# Designing a minibinder against a bacterial polyketide cyclase/dehydrase

The binder covers a patch of a bacterial polyketide cyclase/dehydrase where a loop runs into the start of a helix. Methionine, isoleucine and phenylalanine give the patch a nonpolar face, and lysine and arginine line the helix with positive charge. None of these binders has been made or assayed, so every structure and outcome is a prediction.

Target sequence: MKFENSVIINQPVHNVFDFVTNLNNNTKWQTDILELAMTSEGRFGPGSTYRCVNRFMGQRIETEGVITDYVPDQTCSFRITSGTMTGESNFFFEAVGGATKFTTTANLDLRYFKMGKIFVKRKIYKQLKNDMLQLKKILENGKNTLLRFDGI

Starting binder, 91 residues: MSKTEKKLEKIFNKVYDADSEDIEDPSDIAGDLTKLTPDEAEKLYEIAKKGYKKAKKEVKKNPTKKNVARYKRVKLFYEGLEEELIEYAKN

Co-folded model of the target and the binder:
Amino acid sequence: MKFENSVIINQPVHNVFDFVTNLNNNTKWQTDILELAMTSEGRFGPGSTYRCVNRFMGQRIETEGVITDYVPDQTCSFRITSGTMTGESNFFFEAVGGATKFTTTANLDLRYFKMGKIFVKRKIYKQLKNDMLQLKKILENGKNTLLRFDGI
Amino acid sequence: MSKTEKKLEKIFNKVYDADSEDIEDPSDIAGDLTKLTPDEAEKLYEIAKKGYKKAKKEVKKNPTKKNVARYKRVKLFYEGLEEELIEYAKN
Repeated sequence: MKFENSVIINQPVHNVFDFVTNLNNNTKWQTDILELAMTSEGRFGPGSTYRCVNRFMGQRIETEGVITDYVPDQTCSFRITSGTMTGESNFFFEAVGGATKFTTTANLDLRYFKMGKIFVKRKIYKQLKNDMLQLKKILENGKNTLLRFDGI
Repeated sequence: MSKTEKKLEKIFNKVYDADSEDIEDPSDIAGDLTKLTPDEAEKLYEIAKKGYKKAKKEVKKNPTKKNVARYKRVKLFYEGLEEELIEYAKN
């Protein structure tokens, strides 16, 4: 089951990429993520593994994944390898006139759900859209905050 | 009316009777639909089909914000159940 969504963020691509690919930030913009931590050692990149705990439909869901592609300021991809929803996800970053087009794509296996998959798909799509709007809000307000935050 | 039918009507009535004039995603209102059996989903679909026809008539007669929102919300719910049953039949 495939998902795609895009947002324009008024920030340079490097700033968006660095924020999104730092696992310490994900709980700030992906509001259903309760915990996200790297489980592998070494630098973040292809082969790095992580554990994620989400709240989804009133339940705690634990997943594991691996980074499958990492191209600075362009792409970060990951495979969800365990949990109720497995699959692939990709982050794409494109410079657009000093701003960034941030695109998320995913292909998720929903076969765990015997009934209600269409409503699960709608909930996931809504959550992904809300997360991208929250990300935009944080990065555009954070730019202003960082530039003026010494008390103004 | 059976206990199952009362349960399914309660689910649908949450969607139909929501008090928002804004368009809402019925998946936020209806609860966890992943717990339905295929038979329950078919019965809920028939309930939603009747409610969709009713909401469509009401918005045509009186296109208030409330009636428009209800029509769109019930339409999304009805169509979602239809798509769910089609998808189930493939597997």

The binder approaches with a long loop, helix 2 and helix 3. Its S27, L33, F77 and L81 surround target F119, while its P38, A41 and Y88 meet target M115. Binder E84 sits where the target helix begins, and binder D28 forms salt bridges with target K123 and K126. Each variant is built on, and compared with, the best design so far, called the baseline.

## Variant 1: D32->E and E84->K

Combining D32->E in the binder's loop with E84->K in helix 3 is predicted to weaken binding greatly. The variant has no reliable pose, so only the old contacts offer clues. D32 merely grazes target M57 and Q59, whereas E84 lies against target M115, G116 and I118 and hydrogen-bonds to the backbone of G116, K117 and I118.

The first turn of a helix exposes backbone NH groups, which a carboxylate can cap and a lysine cannot. Losing such a cap is a plausible cause, although the edits are not separated. Neither is kept.

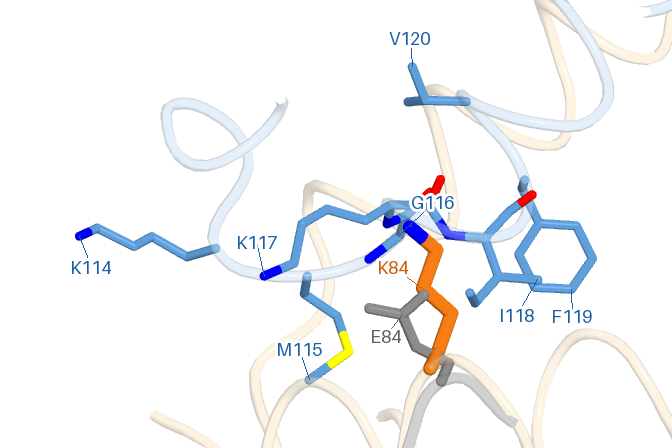
Binder E84->K, laid onto the earlier design's pose near target G116, K117 and I118, with the old side chain gray, the new one orange and target residues blue. Dashes in these pictures mark polar contacts in a single prediction; only those that persist from model to model count as bonds in the text.

## Variant 2: L81->W and E84->Q

With L81->W and E84->Q, both in helix 3, predicted binding is far weaker. Again the binder cannot be placed with confidence. Tryptophan may be too bulky for the spot where L81 touches target F119, and glutamine keeps the shape of E84 but lacks the charge that suits a helix start. Either could be responsible, and the baseline stands.

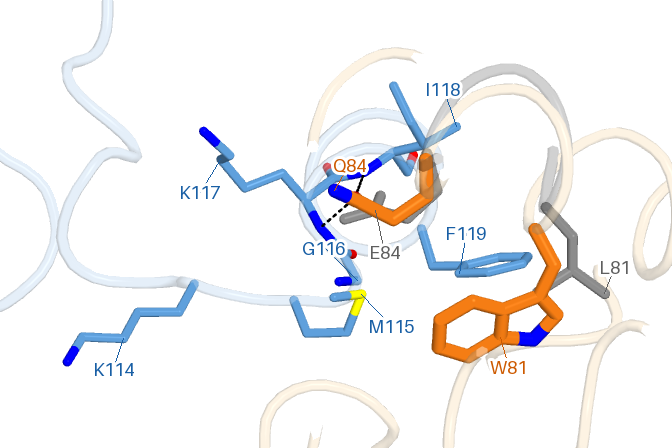
Binder L81->W and E84->Q, with target residues K114 through F119.

## Variant 3: E83->D and E84->K

The pair E83->D and E84->K is strongly disfavored by the calculation. No dependable pose emerges. Shortening E83 could cost its contact with target I118, but the feature common to the variants so far is loss of the carboxylate at 84. That points to this position without isolating it. Both edits are dropped.

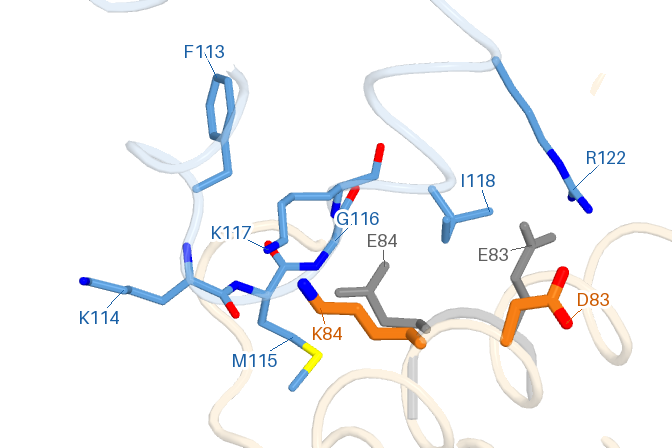
Binder E83->D and E84->K, laid onto the earlier design's pose near target G116, K117, I118 and R122.

## Variant 4: G80->L and L81->A

Making G80->L and L81->A in helix 3 gives a better predicted binder. Glycine, with no side chain, only skims target I118, F119 and R122, while leucine rests against all of them. Next door, alanine largely gives up the contact L81 made with F119.

Elsewhere, binder D25 gains a salt bridge to target R122, S27 meets R122, and E84 reaches F119, while a backbone hydrogen bond between L76 and R122 disappears. Nonpolar bulk seems better placed at 80 than at 81, though the credit belongs to the pair. This becomes the baseline.

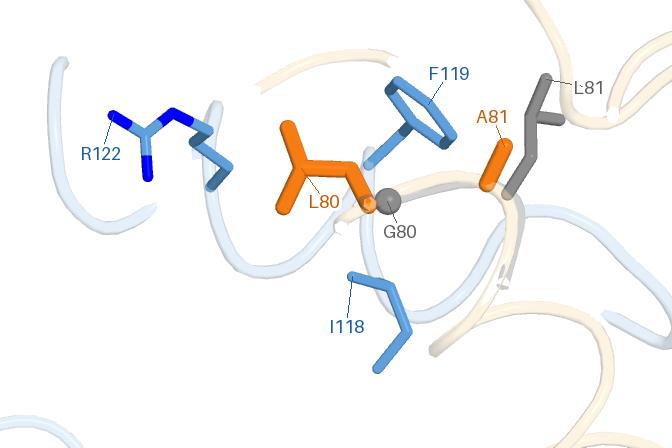
Binder G80->L and L81->A beside target I118, F119 and R122.

## Variant 5: L80->R and E84->D

Together, L80->R and E84->D are predicted to weaken binding. Arginine keeps the leucine's neighbors but brings a positive charge close to target R122. D84 preserves the backbone hydrogen bonds and touches target M115 in place of F119, while binder T34 loses target G116. Repulsion at 80 is a reasonable suspect, but this variant alone cannot apportion the loss. It is set aside.

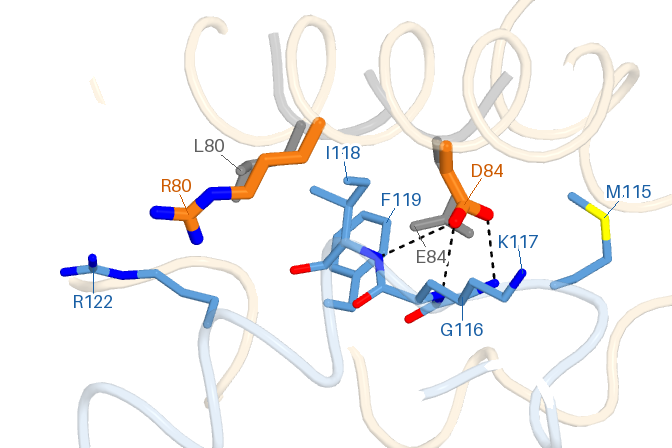
Binder L80->R and E84->D, with target M115 through F119 and R122.

## Variant 6: L33->E

The loop edit L33->E is disfavored by the calculation. Leucine lies against target F119; glutamate touches K117, I118 and F119 and hydrogen-bonds to the backbone of the latter two. The pose shifts: binder P26 and A30 reach F119 and L36 makes a backbone hydrogen bond with G116, but T34 leaves target F113 and G116, and P38 leaves M115.

The new contacts apparently do not repay the lost grip on the target's loop, or the cost of placing a charge against an aromatic ring. L33 stays.

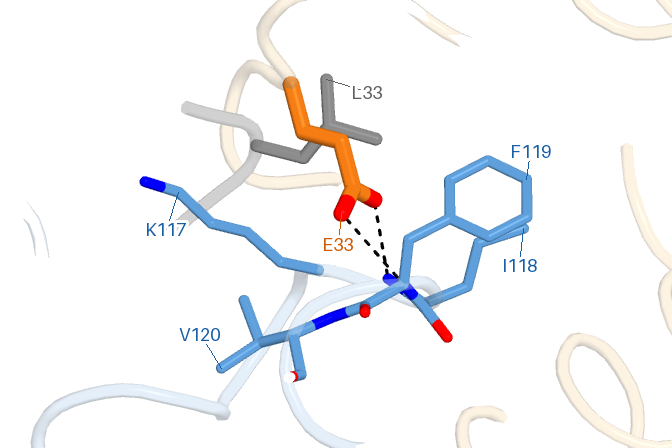
Binder L33->E near target K117, I118, F119 and V120.

## Variant 7: A81->Y

A81->Y yields a much poorer predicted binder. Tyrosine makes real contact with target F119, which alanine only brushes. However, binder P38 loses target M115, E84 loses F119, and E87 loses K117. A large ring beside L80 may wedge the surrounding interface apart, so alanine is retained.

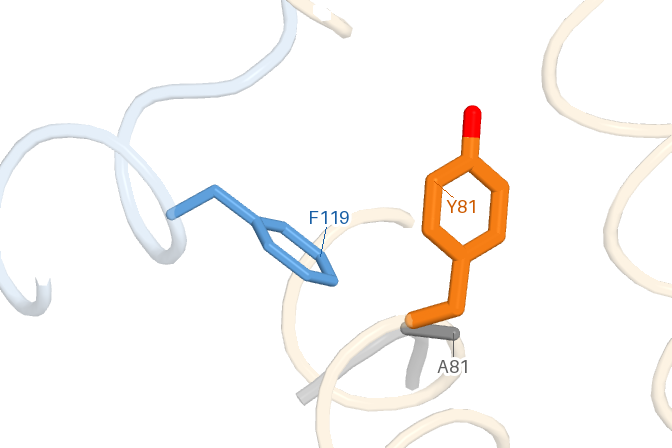
Binder A81->Y beside target F119.

## Variant 8: E84->D

With E84->D alone, predicted binding is stronger. Aspartate makes the same hydrogen bonds to the backbone of target G116, K117 and I118, and likewise touches G116, I118 and F119. Binder S27 loses its contact with target R122.

These contacts do not explain the gain, though a shorter side chain may give up less freedom when it caps the helix. The result also implicates L80->R as the harmful edit in variant 5. D84 joins the baseline.

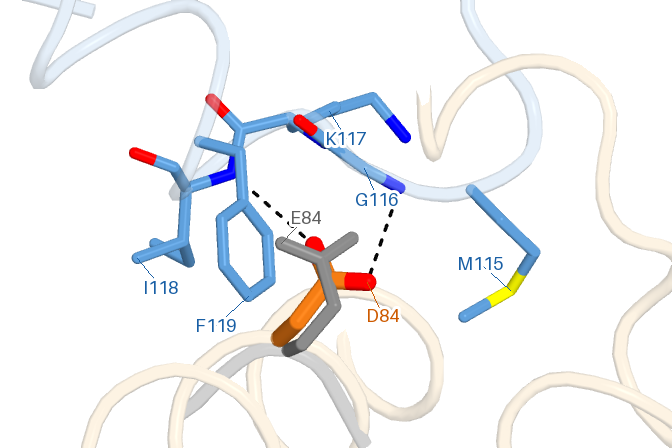
Binder E84->D, with target residues M115 through F119.

## Variant 9: Y88->W

Y88->W, in helix 3, leaves predicted binding essentially unchanged. Tyrosine touches target K114 and M115, and tryptophan only M115. Either ring seems adequate to cover the methionine, and the baseline keeps Y88.

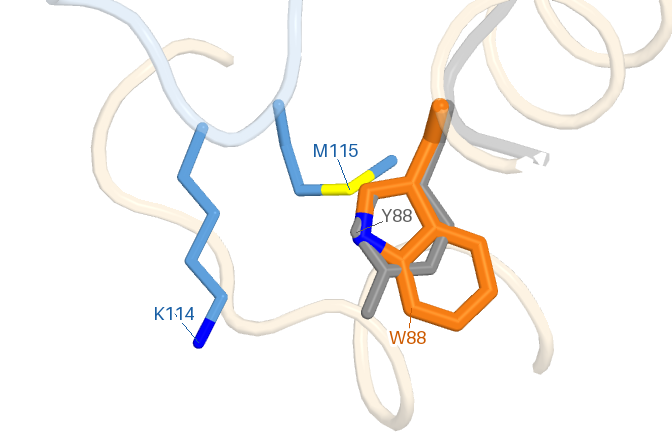
Binder Y88->W near target K114 and M115.

## Variant 10: S27->A and A30->I

The loop edits S27->A and A30->I are favored by the calculation. A27 retains the serine's backbone hydrogen bond to target K123 and also nestles against R122 and K123. Where A30 had no lasting contact, I30 meets target F119 and K123 and forms its own backbone hydrogen bond to K123. Binder D25 no longer rests against target R122, nor E87 against K117.

Lysine and arginine have long hydrocarbon stems, so nonpolar side chains can lie along them while the backbone engages a charged tip. That may explain the pair's benefit, and both edits enter the baseline.

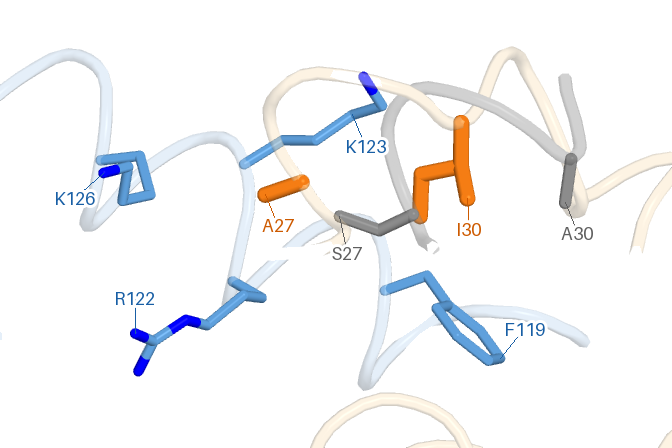
Binder S27->A and A30->I, with target F119, R122, K123 and K126.

## Variant 11: I30->S and E83->Y

Predicted binding is weaker after I30->S and E83->Y. Serine scarcely reaches target F119 and loses K123, hydrogen bond included. Tyrosine touches target I118 just as E83 did, and binder D25 and E87 regain their contacts with R122 and K117. The loss fits a need for nonpolar bulk at 30, although removing a negative charge near this basic helix may also matter. Neither edit is adopted.

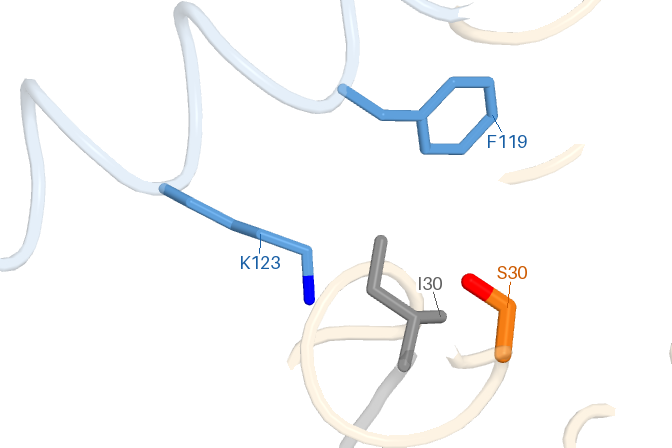
Binder I30->S near target F119 and K123.

## Variant 12: D28->F and L33->F

Placing two aromatics in the loop, D28->F and L33->F, makes a poorer predicted binder. F28 gives up the salt bridge to target K126 and finds no stable partner. F33 keeps target F119 and adds G116, and the D25 and E87 contacts again return.

However, binder A27 and I30 lose their backbone hydrogen bonds to target K123, and D32 loses M57. One or both rings probably disturb how the loop sits. The baseline is unchanged.

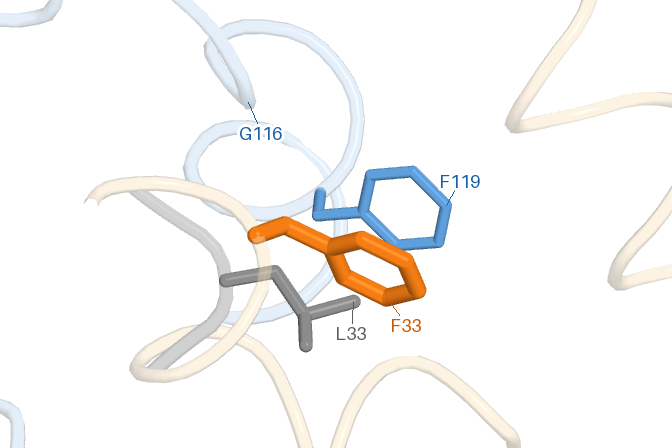
Binder L33->F beside target G116 and F119.

## Variant 13: L80->E

The single edit L80->E is predicted to weaken binding. Glutamate touches target I118, F119 and R122, as leucine does, but forms no salt bridge with the arginine. Since both charges have now fared worse here, the site probably rewards nonpolar character, and the trouble with R80 may have gone beyond repulsion. L80 remains.

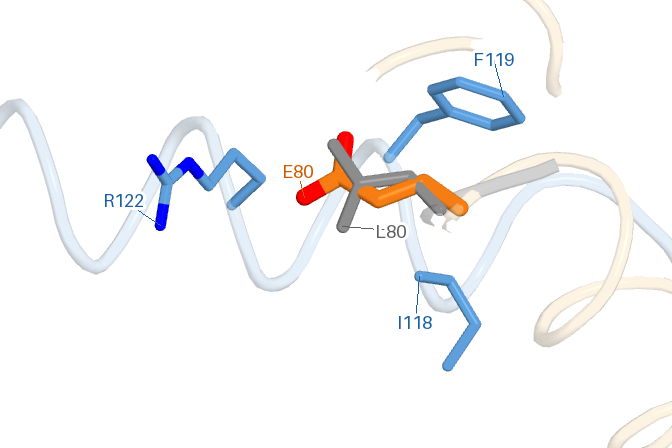
Binder L80->E among target I118, F119 and R122.

## Variant 14: A41->F

In helix 2, A41->F is disfavored by the calculation. Both side chains touch target M115, so the ring finds no new partner. Binder A81 gains contact with target F119 while D84 loses it. Crowding may nudge helix 3, but these small changes do not clearly account for the result. A41 is kept.

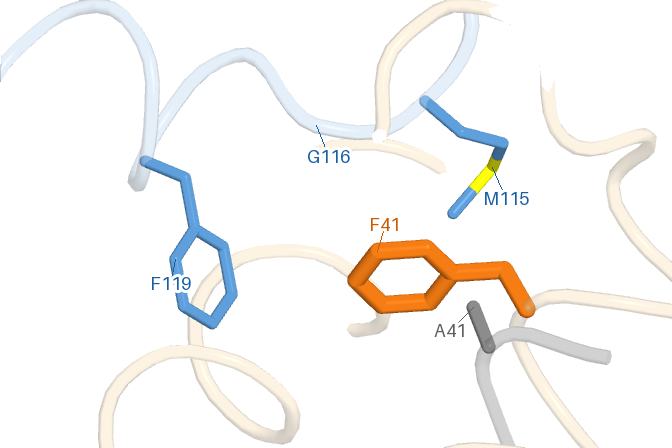
Binder A41->F, with target M115, G116 and F119.

## Variant 15: A18->S and T34->I

For the loop edits A18->S and T34->I, predicted binding is weaker. Position 18 has no consistent target contact in either form. I34 keeps the threonine's contact with target F113 but loses G116.

The loop's charge pairing also changes: binder D25 loses its salt bridges to target R122 and K126, which pair with binder E24 and D22, respectively, and I30 reaches target M57. The new arrangement may be less favorable, but neither edit can be singled out, and both are discarded.

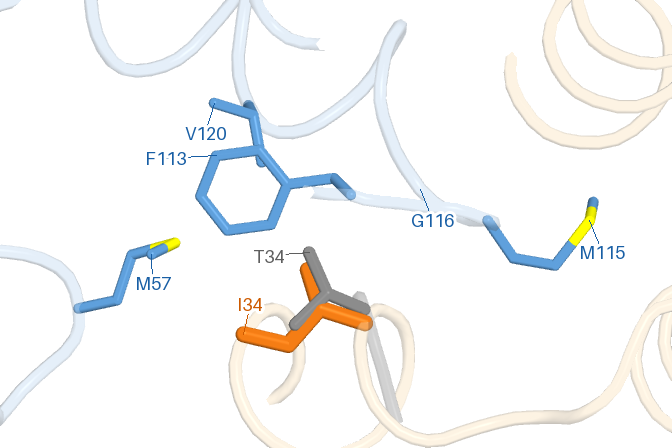
Binder T34->I near target M57, F113, M115 and G116.

## What this target wants from a binder

The best design is variant 10, which carries S27->A, A30->I, G80->L, L81->A and E84->D. It has a confidently modelled interface and is a far better predicted binder than the starting design.

Final binder: MSKTEKKLEKIFNKVYDADSEDIEDPADIIGDLTKLTPDEAEKLYEIAKKGYKKAKKEVKKNPTKKNVARYKRVKLFYELAEEDLIEYAKN

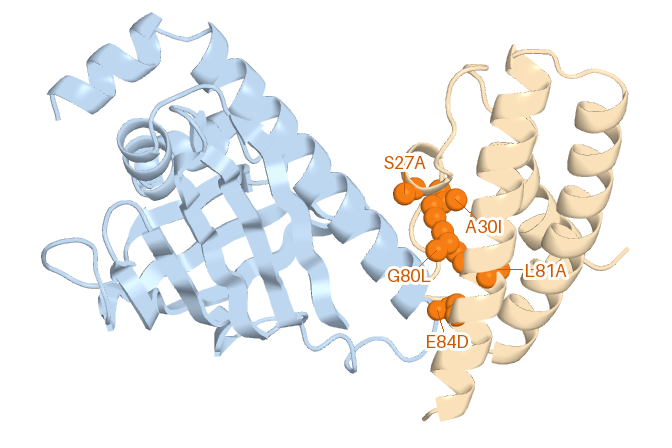
The whole final complex, with the target pale blue, the binder pale orange and the side chains that differ from the start as orange spheres.

The predictions favor a carboxylate at binder position 84, preferably aspartate, against the backbone of target G116, K117 and I118. They also favor aliphatic side chains around target F119: leucine at 80 paired with alanine at 81, leucine at 33, and isoleucine at 30 paired with alanine at 27. Binder F77 completes this nonpolar shell.

At the edges, the favored design pairs binder D25 and D28 with the basic helix through target R122 and K126, and holds K123 with its loop backbone. Binder T34 meets target F113 and G116, while P38, a small residue at 41 and an aromatic at 88 cover target M115.

The predictions argue against either charge at 80, glutamate at 33, and large rings at 41 or 81. Losing the acid at 84 and putting aromatics at 28 and 33 also look unfavorable, though these were tried only in paired edits. An added contact is worth pursuing here chiefly when the surrounding contacts can stay in place.